A binder for this site on a Vibrio signal transduction histidine kinase has to cover a hydrophobic helical patch while accommodating opposite charges, with aspartates on one side and arginines on the other. The structures and binding changes described here all come from computational prediction, and none has been measured.

Target sequence: MHDPIHDLDAAEWIDETIIQQVIHDTDISIMPMLLTSYIEESQIRLQHIEKAIQLTDHAALEFELHTLGSASLALGNRHLSRCAREMERHCQKQQWNEATALYPKLVRIAHWSLIASQERLELGFEV

Starting minibinder, 75 residues: MTYREFRREFRRLYRRASPEVRRILVEAYLDARAEFRDYADYGDEDYEDADSSGGELGIALLEAIMERDRAERAA

Co-folded model of the target and the binder:
Amino acid sequence: MHDPIHDLDAAEWIDETIIQQVIHDTDISIMPMLLTSYIEESQIRLQHIEKAIQLTDHAALEFELHTLGSASLALGNRHLSRCAREMERHCQKQQWNEATALYPKLVRIAHWSLIASQERLELGFEV
Amino acid sequence: MTYREFRREFRRLYRRASPEVRRILVEAYLDARAEFRDYADYGDEDYEDADSSGGELGIALLEAIMERDRAERAA
């Protein structure tokens, strides 16, 4: 089945302008390690989010969503950040059912975001 | 501190850091930068002062990391 969420703005799965800002502030040689770490940590964080939902651990859920939203934006995954922040805003208002209802969407967005990030890593970096 | 000023200060510190310290600085930079950009990406101009506070705290953290490294190398 076609996943309509994959049709979202392609430039925002991984925003190259944000990637170039990071390169400018650091250097190109650190970027493979940075993206590799981000991808690995995000996969683990999604597992922590699922566990927090299962355990009804509201504090952990809010913490993990905040961290995911910040980390994904820092490396240009705008769609993922936007979804995580929407969920986090519900948590801040103690709207736990509303936050949890978005989890299936978060998983779908994360799937495509991390694929885009992996593809960017495999493409490599040039000045 | 504005977002632009934060990035300028980070680049100043990063250029002076050893390669070993640069890896540590980047992790702290991403944490500080992401917090700053969360408010900016919301498009809420009312966060201008919060941006200044977060940026200064981020730079202070990076300077502390560099100071610790200098102290460790001197020992």

At the outset, the binder's first helix lies along the target's polar stretch from Gln21 to Asp27. Its second helix crosses the target's Ile30, Leu34 and Leu73 and reaches toward Arg78 and Arg85. Each candidate is made from the best design so far, and substitutions always refer to the binder.

The first candidate combines R7Q and E35W. Binder Arg7 rests against target Gln21 and forms a salt bridge with Asp25, while Glu35 has no lasting contact. The pair ranks lower than the start and is dropped. Gln7 still hydrogen-bonds to Asp25 and Trp35 stays off the target, so losing the charge pairing is a plausible cause, though the two substitutions are not separated.

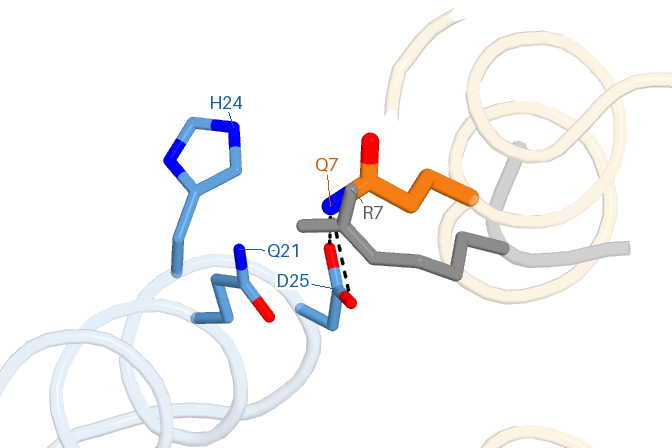
R7Q beside target Gln21, His24 and Asp25, with the old side chain gray, the new one orange and target residues blue. Here and below, any dashes link polar atoms that lie close in one sampled model; the text goes by what most predictions agree on, which may be fewer bonds.

R7W alone puts an indole in place of that same salt-bridging arginine. It is predicted to destabilize the complex severely, and the starting design stays. No reliable pose emerges, but a bulky, uncharged ring is probably a poor partner for the target's Asp25 carboxylate.

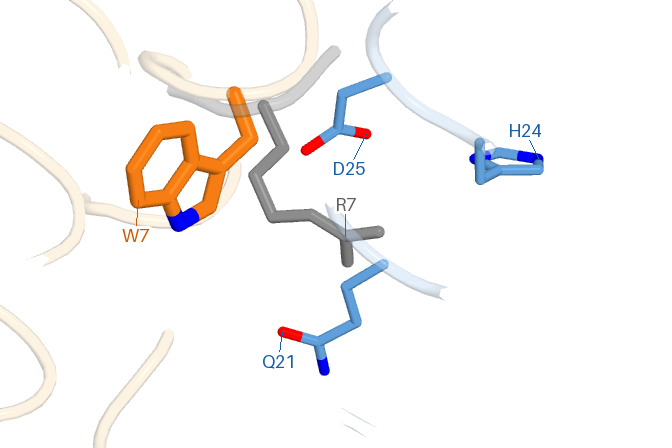
R7W laid onto the earlier design's pose, with target Gln21, His24 and Asp25.

L25I and Y47E change a residue in the binder's second helix and one in a loop, neither in steady contact with the target. This candidate ranks higher and becomes the best design so far. Ile25 stays off the interface, Glu47 only grazes target Gln21, and binder Val26 and Tyr29 lose their packing against target Thr26. These contacts do not explain the gain.

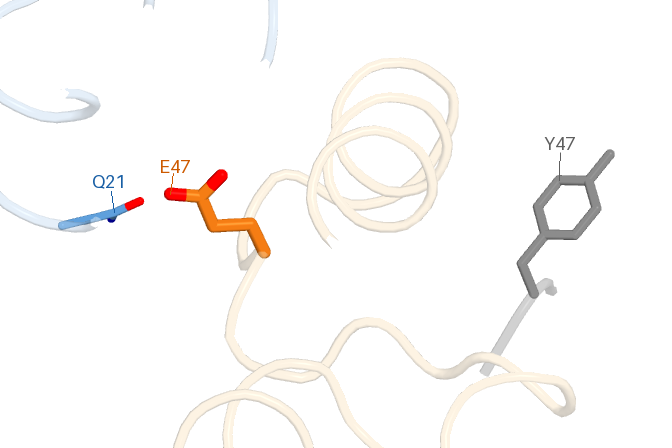
Y47E near target Gln21, with the old binder laid onto the new pose.

R33N shortens a second-helix arginine that hydrogen-bonds to target Gln21 and the backbone of Ala74. It outperforms the best design so far in silico and is kept. Asn33 merely brushes target Gln21 and Val22, but binder Arg37 now hydrogen-bonds to Gln21, and binder Tyr29 settles against target Val22 and Thr26. Removing the long side chain may give its neighbours room to fit.

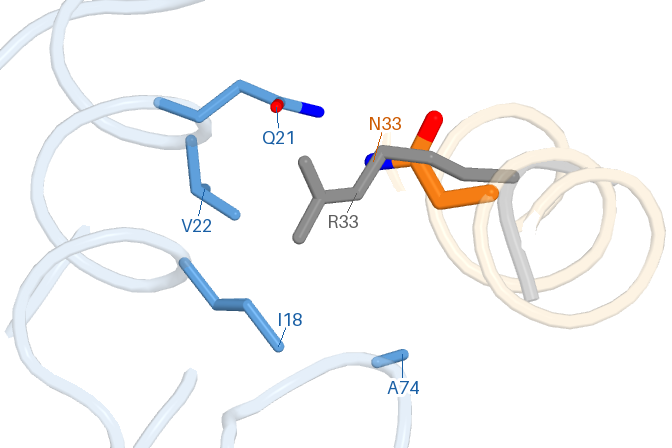
R33N with target Ile18, Gln21, Val22 and Ala74.

R7A, F10Y and R11M come together on the first helix. Both arginines form salt bridges with target Asp25, and Phe10 lies against Asp25 and Thr26. The candidate ranks far lower and is discarded. The binder shifts: Ala7 touches target Asp25, Met11 meets Thr26 and Ile30, and Tyr10 has no steady partner. Binder Arg15 gains a salt bridge to target Asp27 as Tyr14 loses its hydrogen bond there. Together the substitutions seem to remove the grip on Asp25 that positions this helix.

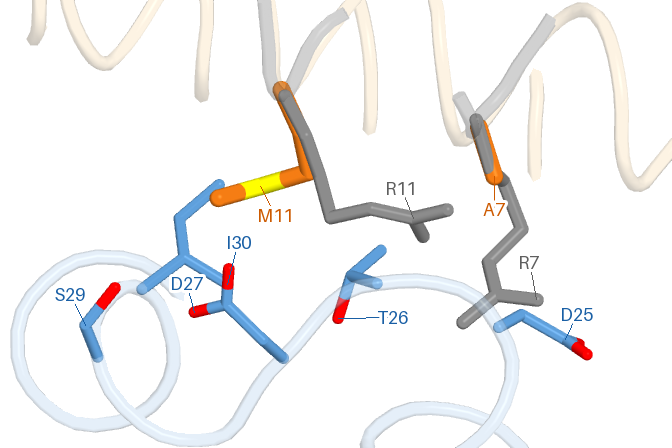
R11M and R7A with target Asp25, Thr26, Asp27 and Ile30, the old binder laid onto the new pose.

Next come R11K, V26F and D38E. Binder Arg11 pairs with target Asp25, Val26 nestles against target Ile30 and Leu34, and Asp38 pairs with target Arg85. The combination is predicted to destabilize the complex greatly and is not kept. Its placement is too uncertain to assign contacts. Since both charges are conserved, crowding by the phenyl ring is a reasonable suspect, although altered salt-bridge geometry could also matter.

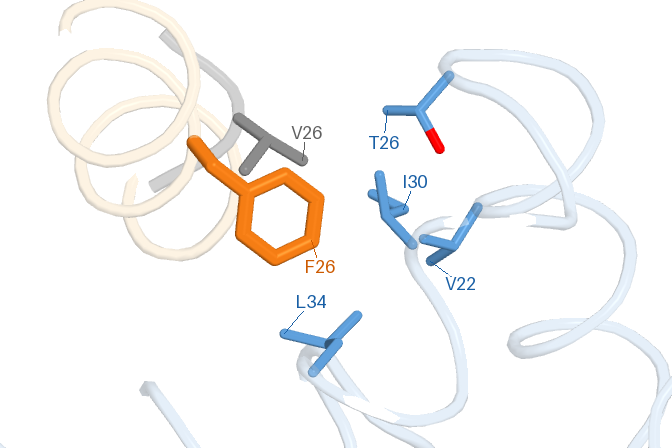
V26F with target Val22, Thr26, Ile30 and Leu34.

N33Y and R37Y place aromatic rings on successive turns of the second helix. Asn33 has only glancing contacts, whereas Arg37 lies across target Ile18 and Leu73 and hydrogen-bonds to Gln21, close to the like charge of target Arg78. In silico this candidate underperforms badly, so it is set aside. There is no dependable pose to inspect, but two rigid rings may not fit where a small residue and a flexible one did.

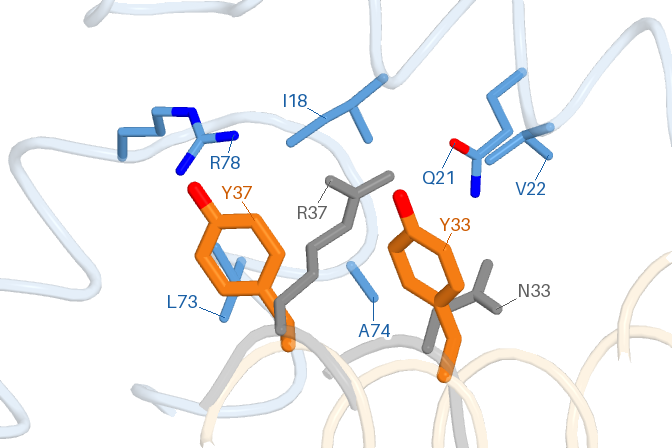
R37Y and N33Y laid onto the earlier design's pose, with target Ile18, Gln21, Val22, Leu73, Ala74 and Arg78.

Y3Q, R23Q and D38S alter three scattered contacts: Tyr3 hydrogen-bonds to target Gln21, Arg23 leans on target Met33, and Asp38 pairs with target Arg85. The ranking hardly moves, and the substitutions are not adopted. Gln3 and Gln23 leave the target, Ser38 just reaches Leu73 and Arg85, and binder Arg22 loses its salt bridge to target Asp27. These interactions appear dispensable, unless new packing of binder Ala34 against target Ala74 compensates.

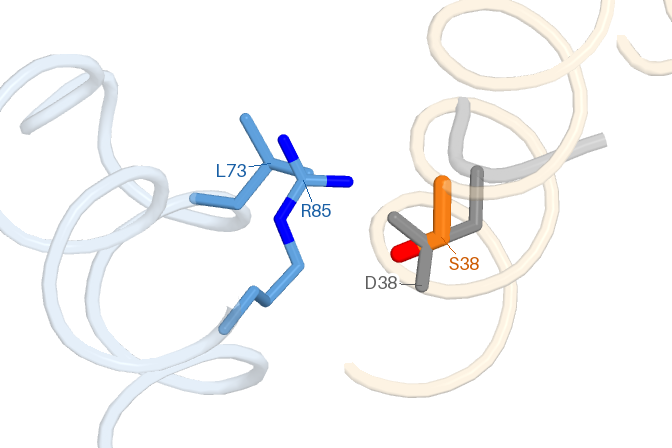
D38S with target Leu73 and Arg85.

A28V and A32E in the second helix, with L62I in the third, replace residues that make no steady contact with the target. The set is predicted to stabilize the complex, and all three are carried forward. The new side chains also stay off the target, and binder Tyr29 loses its contact with target Thr26, so the interface offers no explanation. An effect on the binder's own fold is possible, but no single substitution can be credited.

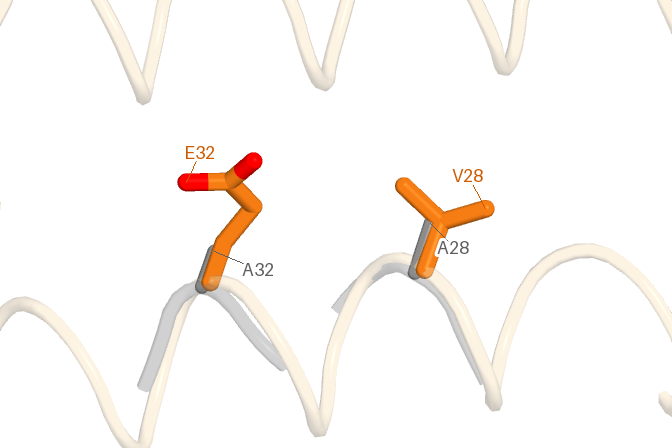
A28V and A32E, with no target residue close enough to be drawn.

Y3S and R22K replace the tyrosine that hydrogen-bonds to target Gln21 and the arginine paired with target Asp27. This candidate ranks about level with the best design so far, which stays. Ser3 loses contact and Lys22 only skims target Asp27 and Ile30, while binder Ala34 gains target Leu73 and Glu47 pairs with target Arg78. Again, Tyr3 and the Arg22 salt bridge look replaceable.

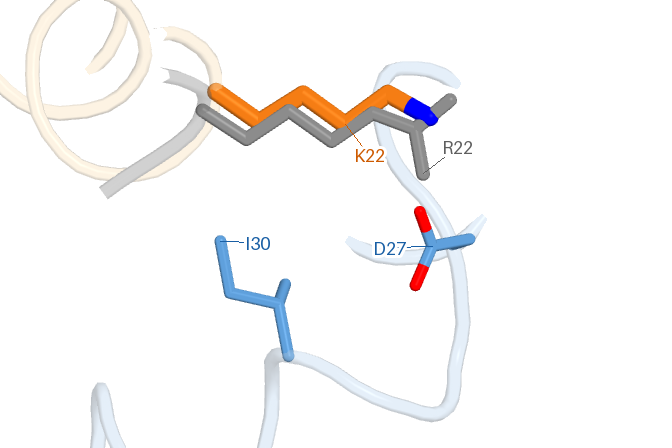
R22K with target Asp27 and Ile30.

F10L and L30F swap two hydrophobic side chains. Binder Phe10 covers target Asp25 and Thr26, and Leu30 sits among target Val22, Leu34 and Ala74. The swap ranks far lower and is rejected. With no trustworthy pose, one can only infer that it underfills the first position, overfills the second, or both.

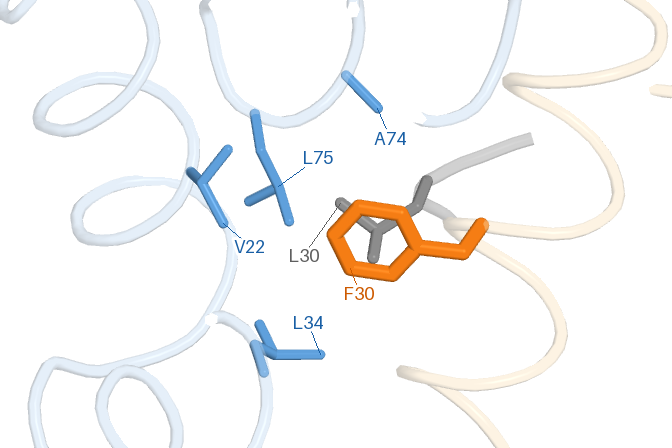
L30F with target Val22, Leu34, Ala74 and Leu75.

D49E lengthens a binder loop residue that has no regular partner on the target. Predicted binding is essentially unchanged, and Asp49 is retained. Glu49 finds no partner either, as might be expected from adding one methylene outside the interface.

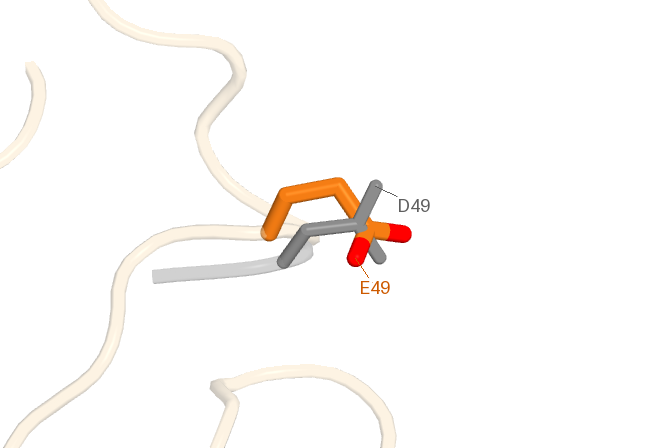
D49E, with no target residue near enough to show.

V26M and A34E enlarge two second-helix residues, Val26 against target Ile30 and Leu34, and Ala34 against target Ser70. A large destabilization of the complex is predicted, and neither is kept. The binder cannot be placed with confidence. Methionine may be too long for the valine's space, and glutamate may force a charge into a close approach between helices; either could account for the loss.

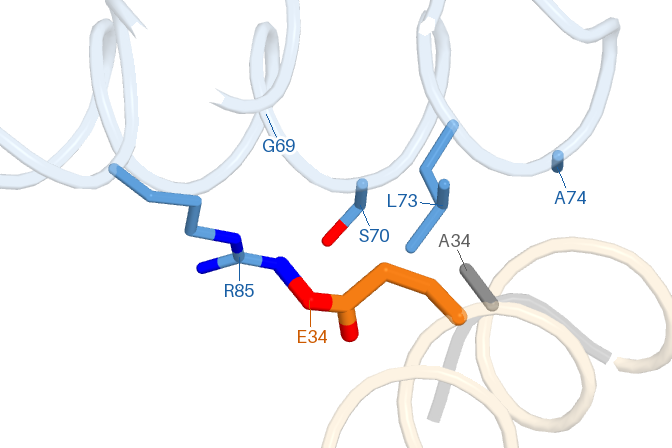
A34E with target Gly69, Ser70, Leu73, Ala74 and Arg85.

Another candidate joins R7E, V26A and Y29F. Binder Arg7 and Tyr29 both engage target Asp25, by a salt bridge and a hydrogen bond, while Val26 contacts target Ile30 and Leu34. It underperforms in silico by a wide margin and is dropped. No pose is reliable, but each change has a plausible cost: glutamate would repel Asp25, phenylalanine lacks the donor hydroxyl, and alanine covers less hydrophobic surface.

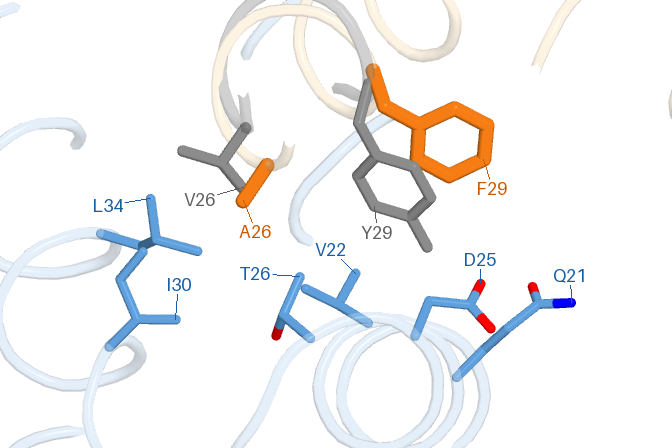
Y29F and V26A laid onto the earlier design's pose, with target Val22, Asp25, Thr26, Ile30 and Leu34.

F10L now appears alone, replacing the ring that lies over target Asp25 and Thr26. It ranks far lower, so Phe10 stays. Leu10 scarcely reaches Asp25, and the binder also loses the packing of Tyr3 against target Gln21 and the salt bridge from Arg22 to target Asp27. The broad ring probably helps seat the helix. This substitution could also explain the earlier swap's result, leaving the effect of L30F unresolved.

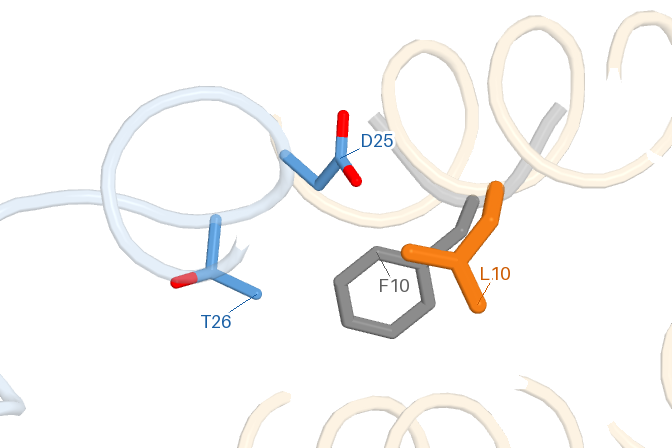
F10L with target Asp25 and Thr26.

D41E extends the second-helix aspartate that pairs with target Arg78. The candidate performs about the same in silico, and Asp41 remains. Glu41 gives up that salt bridge and only brushes target Arg82, which suggests that this charge pair contributes little.

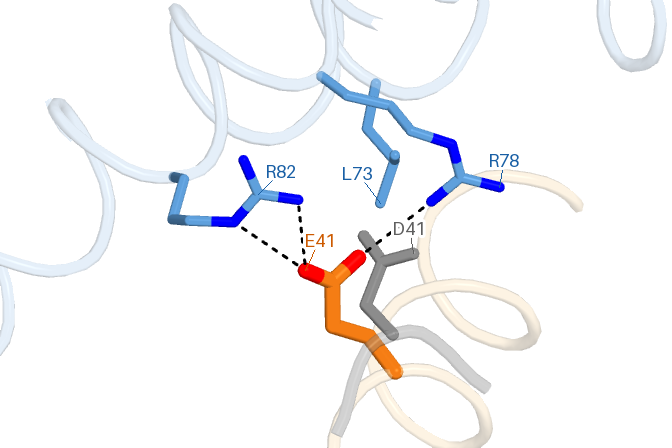
D41E with target Leu73, Arg78 and Arg82.

The best design overall carries L25I, A28V, A32E, R33N, Y47E and L62I. It ranks far higher than the start, and its interface is predicted with confidence.

Final sequence: MTYREFRREFRRLYRRASPEVRRIIVEVYLDENAEFRDYADYGDEDEEDADSSGGELGIALIEAIMERDRAERAA

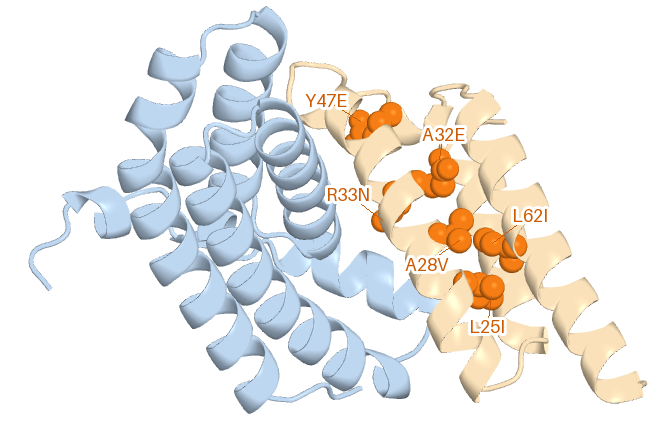
The final complex, with the target pale blue, the binder pale orange and side chains that differ from the start as orange spheres.

The predictions favor a binder that surrounds target Asp25 with arginines at positions 7 and 11, a phenyl ring at 10 and a tyrosine hydroxyl at 29. Single substitutions support Arg7 and Phe10, whereas the evidence for Arg11 and Tyr29 comes from combinations. Binder Tyr14 hydrogen-bonds to target Asp27 but was never varied.

On the second helix, the favored arrangement has medium-sized aliphatic residues, Val26 and Leu30, on the hydrophobic patch, a small Ala34 against target Ser70, and a flexible Arg37 across target Ile18 and Leu73, each likewise tested only in combination. At position 33, compact asparagine is preferred to arginine. Binder positions 3, 22, 23, 38 and 41 appear tolerant, and substitutions away from the interface can improve the ranking. The predictions argue against removing positive charge near target Asp25, shrinking binder Phe10, or loading the contact face of the second helix with bulkier side chains.